# Shaping a minibinder against GrpE

The starting design is a helical minibinder of 94 residues that lays its first two helices against a largely helical surface of GrpE, a protein from Alphaproteobacteria. Every structure and outcome here is a prediction, with no binding measurements behind it.

Target sequence: MGGRDPPCTYKFTGIIMQDENKPEKEVEIETVSVDTAKNSTTAPATDAPADITPDAANDDEQNNAAAELDALKAEFNELNDKYLRSVAELENTRRRAALDAESRARNRAMNVAKEFLPVMDAIVAAQKHAPDDAGIQSMARAMESAFAQIGIVKIDSVGQVLNPQFHNAIQVVPAPADANPAPAPNTIVSEMQAGYMFGDSVLRTAMVVVCK

Starting design: SDDDIDEKDFAGLSEDEKRILKALLKASRELAKNFKDLPPKSLKNAELFLKAFIKLTKKIMSTFNLSKKLKKKIKSRLKDVIKRYKEQKKKSEQ

Structure prediction before any mutation:
């Protein structure tokens, strides 16, 4: 009994549980039952339709033509329904293919964006380690400027309350005894490794130390 | 020489891929520029940036579906950056 938050399964995987349409060709059986054959046996006195066979044959030809027309209409409707379903399936296939192509391109970009992180870490380390090296500082600023247009943004950490979506707490320490005001529980007091976003996606969570 | 890269050379790339590639090309230009003015004591640290930049460039070329023209241009830019670094390293050793 985990008491866990339910997993976020709100991604619309369940809207597909529609009724599975069976071919409804068996639905037309009712036209045959309209023949009321049971009454014909109870009314043999009306055999006159049999004596007027030429008129009955003409009526049978008209009824056969009407039945053929109805059958053709049903066939056309069935074919039209198949066509409309095929068009809808094609549209869905095209939409899925476009979404898949976007996802693959996004994954390639993410894969490469992650490789920028070691360079970003090297820049931060160089700035911190060699603050008086004007050449390194100039190069670091130039690289940061060039990378700014990629859309990699540092995740805010120190001073924030831990958010597991963006931060990975690797250590918990006591709140500073003399802090005024005392920080709220799970406030980030130190950043061990910077985290980064690429657009609205997390490239890497920040590795942080939080207080109790 | 850098103006030979046309917007049509980026055809087939997503907007994210275009931004990343343009950032790489800008960074190559900035590295070459900064190596020209680099103090001799900074060369060892600058090699760290160069190694990371080479690794990043190779990752982009193996990951993105790039045309032959664009791959050739990127390789040319990388060779220029390396050439600038070697020139400055040679000056500092004299």
């Amino acid at each position: 009994m985990g008491g866990r938050d339910p997993p976020c399964t709100y991604k619309f995987t369940g809207i597909i549980m529609q009724d599975e349409n069976k071919p409804e060709k068996e639905v037309e059986i009712e036209t045959v039952s309209v023949d009321t054959a049971k009454n014909s046996t109870t009314a043999p006195a009306t055999d006159a339709p049999a004596d007027i066979t030429p008129d009955a044959a003409n009526d049978d030809e008209q009824n056969n033509a009407a039945a053929e027309l109805d059958a053709l209409k049903a066939e056309f409707n069935e074919l039209n329904d198949k066509y409309l379903r095929s068009v809808a399936e094609l549209e869905n296939t095209r939409r899925r293919a476009a979404l898949d192509a976007e996802s693959r391109a996004r994954n390639r970009a993410m894969n490469v964006a992650k490789e920028f992180l070691p360079v970003m870490d090297a820049i931060v380390a160089a700035q911190k380690h060699a603050p008086d090296d004007a050449g390194i500082q100039s190069m670091a600023r130039a690289m940061e400027s060039a990378f700014a247009q990629i859309g990699i943004v540092k995740i805010d950490s120190v001073g924030q309350v831990l958010n597991p979506q963006f931060h990975n707490a690797i250590q918990v320490v006591p709140a500073p005894a003399d802090a005024n005001p005392a920080p709220a529980p799970n406030t980030i007091v130190s950043e061990m490794q910077a985290g980064y976003m690429f657009g609205d996606s997390v490239l890497r969570t920040a590795m942080v130390v939080v207080c109790k | 020489s850098d103006d030979d890269i046309d917007e049509k050379d980026f055809a087939g790339l997503s907007e994210d891929e275009k931004r990343i590639l343009k950032a790489l090309l800008k960074a190559s230009r900035e590295l070459a520029k900064n190596f020209k003015d680099l103090p001799p004591k900074s060369l060892k640290n600058a090699e760290l940036f160069l190694k990371a930049f080479i690794k990043l460039t190779k990752k982009i070329m193996s990951t993105f579906n790039l045309s032959k023209k664009l791959k050739k241009k990127i390789k040319s830019r990388l060779k220029d950056v390396i050439k600038r670094y070697k020139e400055q390293k040679k000056k500092s050793e004299q």

Binder residues Ile20, Leu31, Phe49 and Leu56 cover nonpolar target side chains, including Val112, Phe116 and Met139. Binder Asp16, Glu17 and Lys55 form salt bridges with target Arg106, Arg108 and Glu115, respectively.

Each step mutates the reference, meaning the best design so far, and is compared with it. Mutations are always in the binder, and every residue numbered above 100 belongs to the target.

## Asp16 to Pro and Leu56 to Glu

Does this variant gain or lose affinity? It is predicted to lose affinity, and it has no reliable pose. Asp16, in helix 1, pairs with Arg106, while Leu56, in helix 2, rests on Glu115 and Phe116. Proline removes a salt bridge and can distort a helix, and glutamate brings like charges together. Either could be responsible.

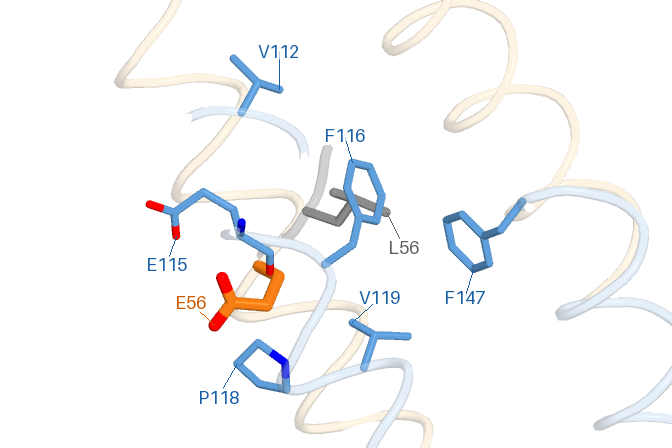
Leu56 to Glu near target Glu115 and Phe116, with the old side chain gray, the new one orange and target residues blue. The close-ups each come from a single predicted structure, whose polar contacts are dashed; the text follows the consensus of the predictions, so the two can differ.

## Ser14 to Arg and Phe64 to Asn

Is this pair positive, negative or null for affinity? Strongly negative, the prediction says. Both are loop residues: Ser14 grazes Ala105, and Phe64 covers Val112. The variant's placement is uncertain, but arginine may be repelled by nearby target arginines, and polar asparagine is a poor cover for valine.

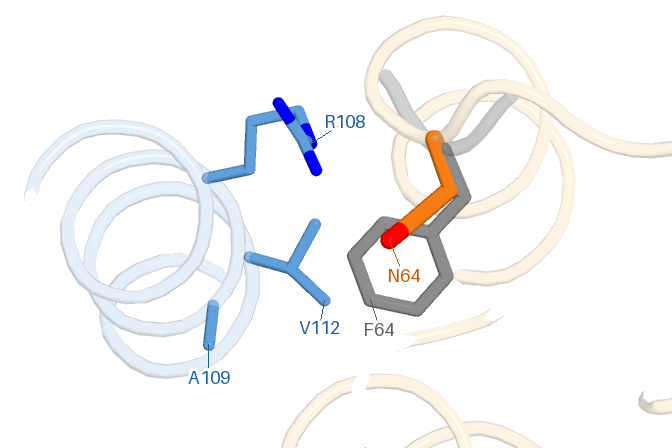
Phe64 to Asn, overlaid on the earlier pose, near target Arg108, Ala109 and Val112.

## Ala23 to Leu and Phe64 to Tyr

What happens to affinity here? Predicted affinity falls sharply, and no clear pose emerges. Ala23, in helix 1, nestles against Ala146, Gln149 and Ile150, where leucine may not fit. Tyrosine also adds a hydroxyl to the ring that covers Val112. This step cannot separate the two effects.

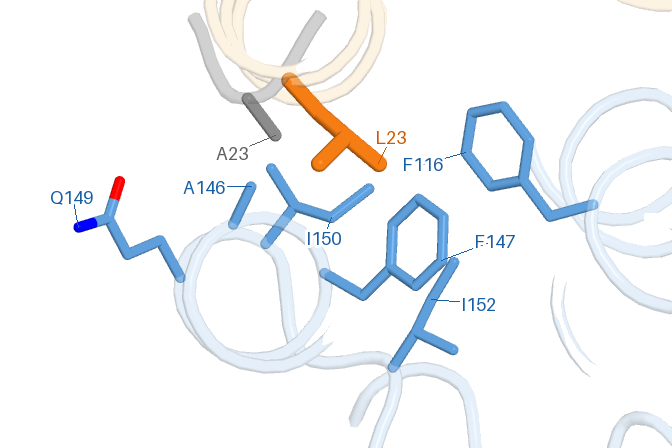
Ala23 to Leu near target Ala146, Gln149 and Ile150.

## Ala46 to Trp and Phe64 to Glu

True or false: these mutations favor binding. False; they are expected to disfavor it. Ala46, in helix 2, has no steady target contact, yet may lack room for tryptophan. Glutamate replaces the nonpolar cover on Val112 with a charge. Without a dependable pose, both explanations remain tentative.

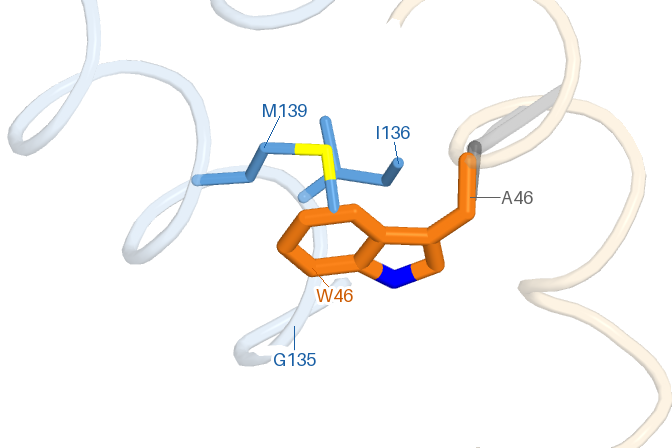
Ala46 to Trp, overlaid on the earlier pose, near target Gly135, Ile136 and Met139.

## Ala23 to Leu and Ala27 to Arg

Against the reference, is affinity gained or lost? Much is lost in the prediction, and the pose becomes uncertain. These alanines lie a turn apart, Ala23 against Ala146 and Ala27 just reaching Met143. Enlarging them may push helix 1 away, and arginine brings charge to a nonpolar patch.

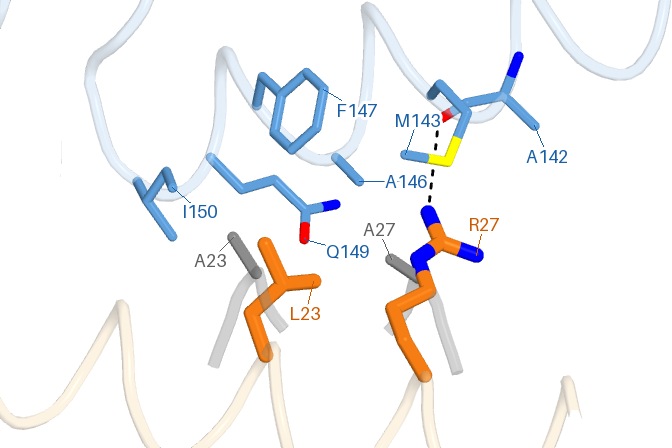
Ala23 to Leu and Ala27 to Arg near target Met143, Ala146 and Phe147.

## Ala52 to Val and Leu56 to Gly

How do these mutations rate for affinity? Most likely very negative, with no convincing pose. Ala52 touches Val119, and Leu56 lies over Glu115 and Phe116. Valine adds bulk, while glycine removes a side chain altogether. Both form helices less readily than the residues they replace, so helix 2 itself may suffer.

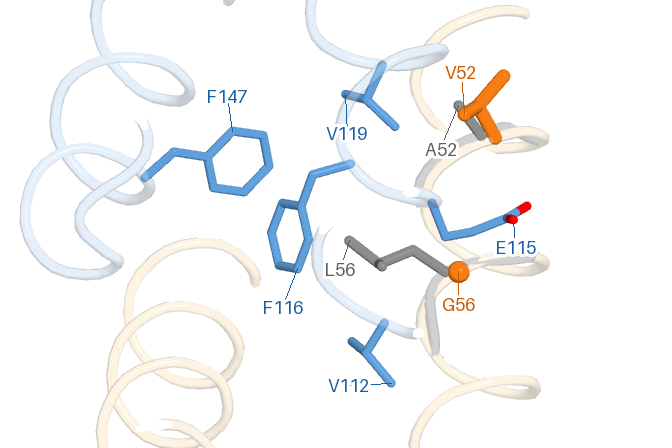
Ala52 to Val and Leu56 to Gly, overlaid on the earlier pose, near target Phe116 and Val119.

## Phe35 to Tyr and Phe64 to Tyr

Does the variant with two new tyrosines gain or lose affinity? It is computed to lose a great deal, and cannot be placed reliably. Phe35, in helix 1, meets Met139, and Phe64 meets Val112. A buried hydroxyl needs both space and a hydrogen-bond partner, and one or both sites may fail to supply them.

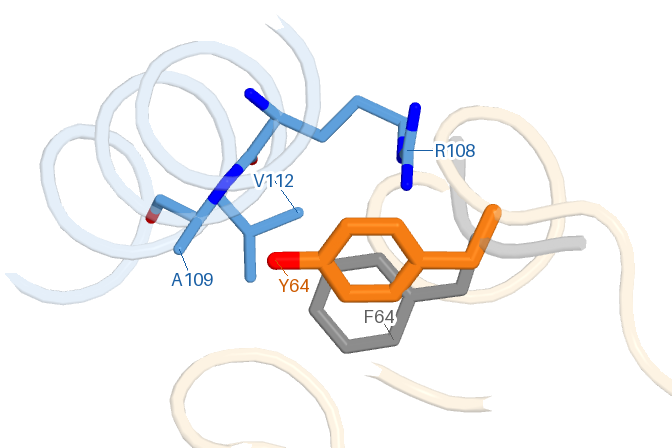
Phe64 to Tyr, overlaid on the earlier pose, near target Arg108, Ala109 and Val112.

## Ala23 to Leu

Is it true that this mutation alone favors binding? No; predicted binding is far weaker, and the pose is again unresolved. The space beside Ala146, Gln149 and Ile150 probably suits a methyl group but not leucine. This mutation could account for both earlier losses that include it, leaving its partners' effects unknown.

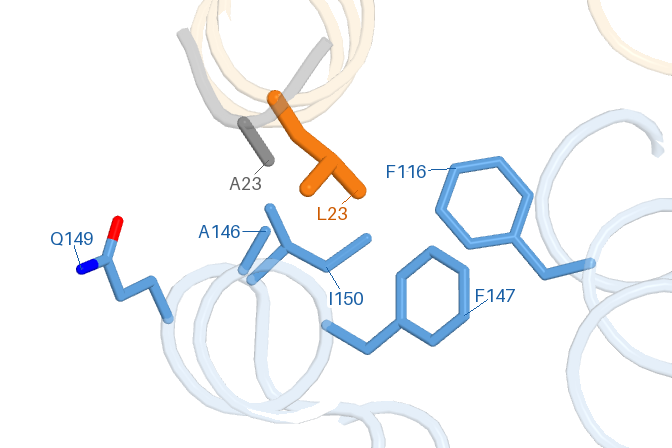
Ala23 to Leu near target Phe116, Ala146, Gln149 and Ile150.

## Ser42 to Phe

Does affinity rise or fall relative to the reference? Modelled affinity falls steeply, with no settled pose. Ser42, in helix 2, hydrogen-bonds to Asp133 in a target loop. Phenylalanine cannot make that bond, and its ring may crowd the loop.

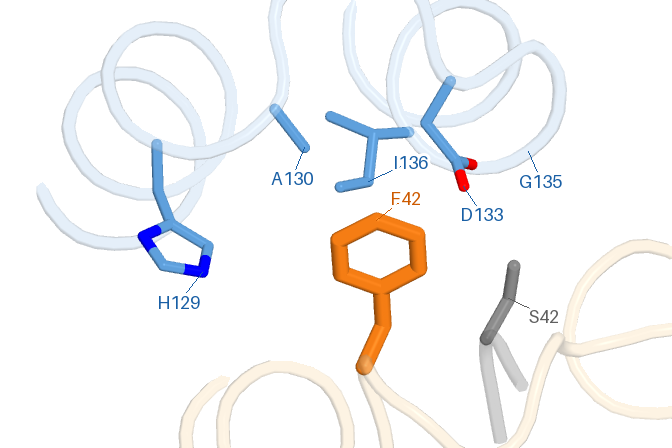
Ser42 to Phe near target His129, Asp133 and Ile136.

## Glu30 to Ile and Lys59 to Arg

Is the effect on affinity positive, negative or null? Negative, most likely. Ile30, in helix 1, still touches Ala142, and Arg59, in helix 2, still lies against Glu115. Since the partners are unchanged, the contacts do not explain the loss.

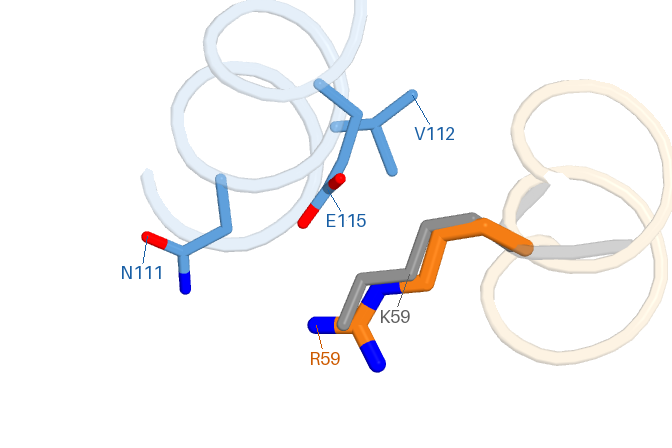
Lys59 to Arg near target Asn111, Val112 and Glu115.

## Arg19 to Met and Arg77 to Ala

Is affinity gained or lost with this pair? It is predicted to be gained, and the variant becomes the reference. In helix 1, Arg19 only skims Gln149, Ile150 and Phe198, whereas Met19 settles against Gln149. Position 77, in helix 3, has no steady target contact before or after.

Elsewhere, Ala27 now meets Phe147, Leu38 meets Met139 and Ser42 meets Ile136. The binder may sit more snugly, but neither mutation can take sole credit.

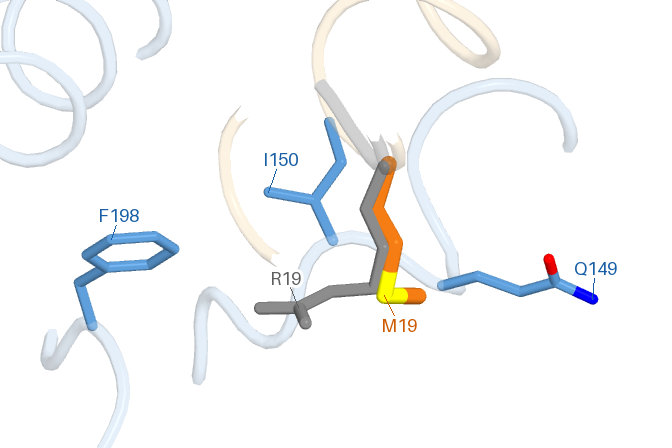
Arg19 to Met near target Gln149, Ile150 and Phe198.

## Leu31 to Ile

True or false: this swap favors binding over the reference. False; predicted binding is much poorer, and the pose is in doubt. Leu31, in helix 1, fits against Met139 and Met143. Isoleucine is the same size but branches nearer the backbone, which suggests that shape matters here as well as hydrophobicity.

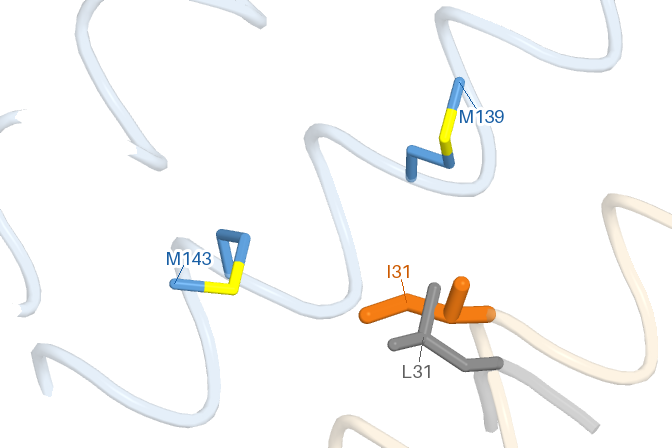
Leu31 to Ile near target Met139 and Met143.

## Lys26 to Arg and Leu38 to Met

Does this variant gain or lose against the reference? It gains predicted affinity, and both mutations are carried forward. In helix 1, Arg26 keeps lysine's contact with Ala146 and adds a hydrogen bond to Ser145. In the loop, Met38 touches Gly135 and Met139 as leucine does, perhaps fitting more flexibly.

Phe49 and Leu56 also reach Val119, and Phe64 reaches Ala109, although Phe35 leaves Met139, Ser42 leaves Ile136 and Phe49 leaves Ala126. The gain belongs to the pair.

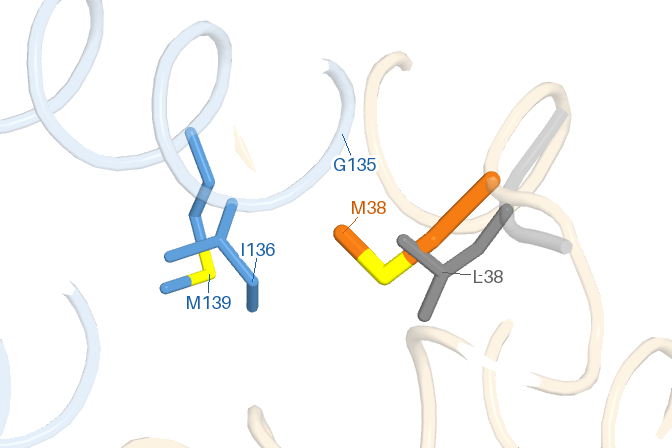
Leu38 to Met near target Gly135, Ile136 and Met139.

## Met19 to Arg

How does restoring arginine rate for affinity? Positive, most likely, and this becomes the reference. Met19 rests on Gln149, whereas Arg19 now hydrogen-bonds to the backbone of Ile150, which may explain the gain. Phe35 regains Met139, while Ala27 loses Met143 and Phe147, and Arg26 loses Ala146.

Arginine lacks this bond in the starting design, so its value seems to depend on the surrounding mutations.

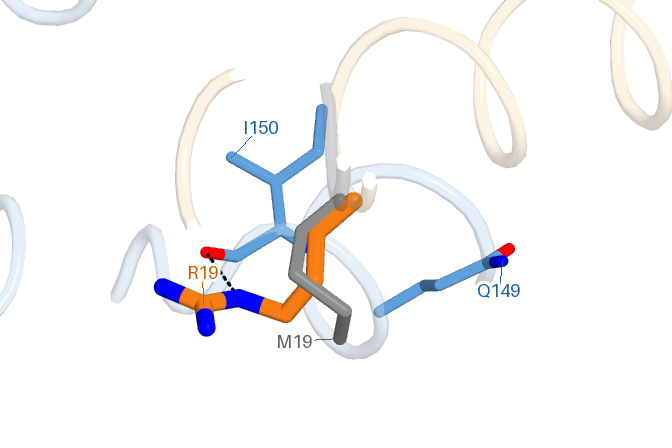
Met19 to Arg near target Gln149 and Ile150.

## Ile5 to Leu

Does this mutation raise or lower affinity? Neither; computed affinity is about the same, and the reference stays. Position 5 lies in a loop, where neither side chain makes steady contact with the target.

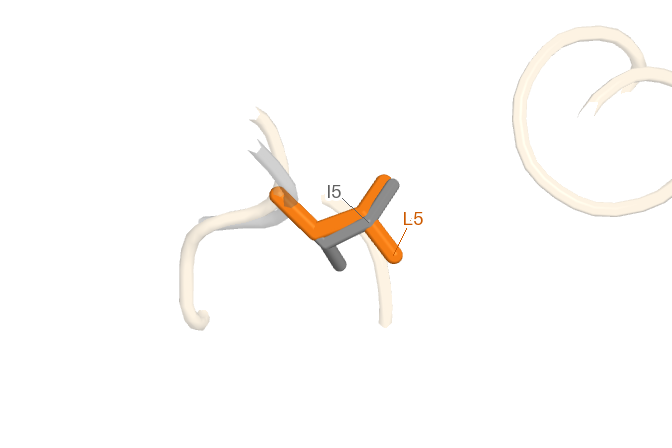
Ile5 to Leu, with no target residue close enough to draw.

## Arg26 to Lys and Asn65 to Pro

Is it true that this pair favors binding? No; binding is predicted to be essentially unaffected, so neither mutation is kept. Arg26 by now only brushes Ser145 and Gln149, as does lysine, which suggests its hydrogen bond is dispensable. In the loop, Pro65 contacts Arg108 more fully than asparagine, without a net benefit.

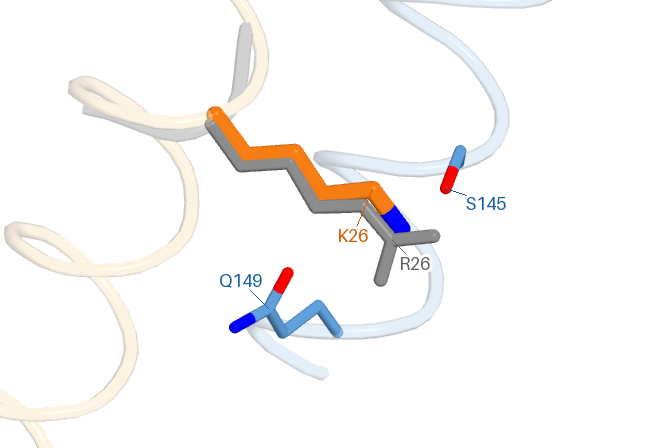
Arg26 to Lys near target Ser145 and Gln149.

## Leu48 to Lys and Phe64 to Leu

Does this variant gain or lose affinity? Neither; predicted affinity is roughly conserved, and the reference stands. Position 48, in helix 2, just reaches Ala122 with either residue. Leu64 gives up Ala109 but retains Arg108 and Val112, so nonpolar cover may matter more here than an aromatic ring.

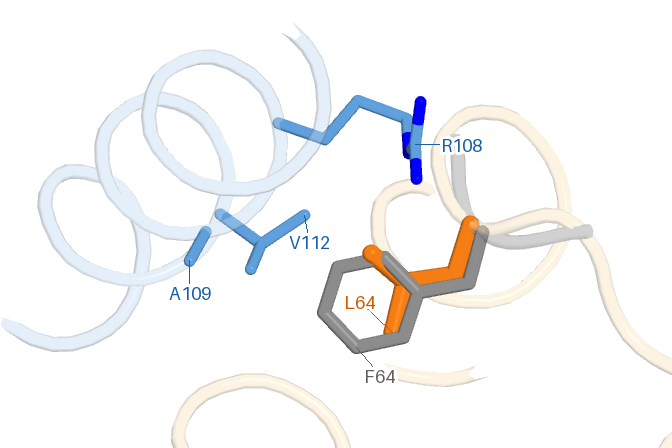
Phe64 to Leu near target Arg108, Ala109 and Val112.

## What GrpE wants from a binder

The best design overall comes from the Met19 to Arg step. It differs from the start by Lys26 to Arg, Leu38 to Met and Arg77 to Ala, and is predicted to bind far better, with a confidently modelled interface.

Final design: SDDDIDEKDFAGLSEDEKRILKALLRASRELAKNFKDMPPKSLKNAELFLKAFIKLTKKIMSTFNLSKKLKKKIKSALKDVIKRYKEQKKKSEQ

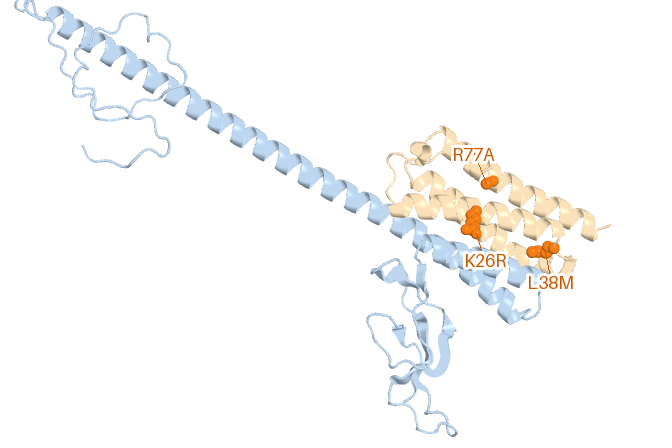
The final complex, with the target pale blue, the binder pale orange and side chains that differ from the start as orange spheres.

The predictions favor a closely fitted nonpolar core. Binder Ile20, Leu56, Ile60 and Phe64 cover the target's Val112 and Phe116 region, with leucine apparently acceptable at 64. Binder Leu31, Phe35, Met38, Ala46 and Phe49 surround target Met139, while Ala23 and Ala52 provide small side chains against Ala146 and Val119.

Around this core, the favored design keeps acids at 16 and 17 for target Arg106 and Arg108, and lysine at 55 for Glu115. Arg19, Asn34 and Ser42 hydrogen-bond to the Ile150 backbone, Ser138 and Asp133, respectively.

The clearest predicted penalties come from leucine at 23, isoleucine at 31 and phenylalanine at 42, each tested alone. Paired mutations give less certain grounds for avoiding polar replacements at 35, 56 and 64, extra bulk at 27, 46 and 52, and proline or glycine in the contact helices.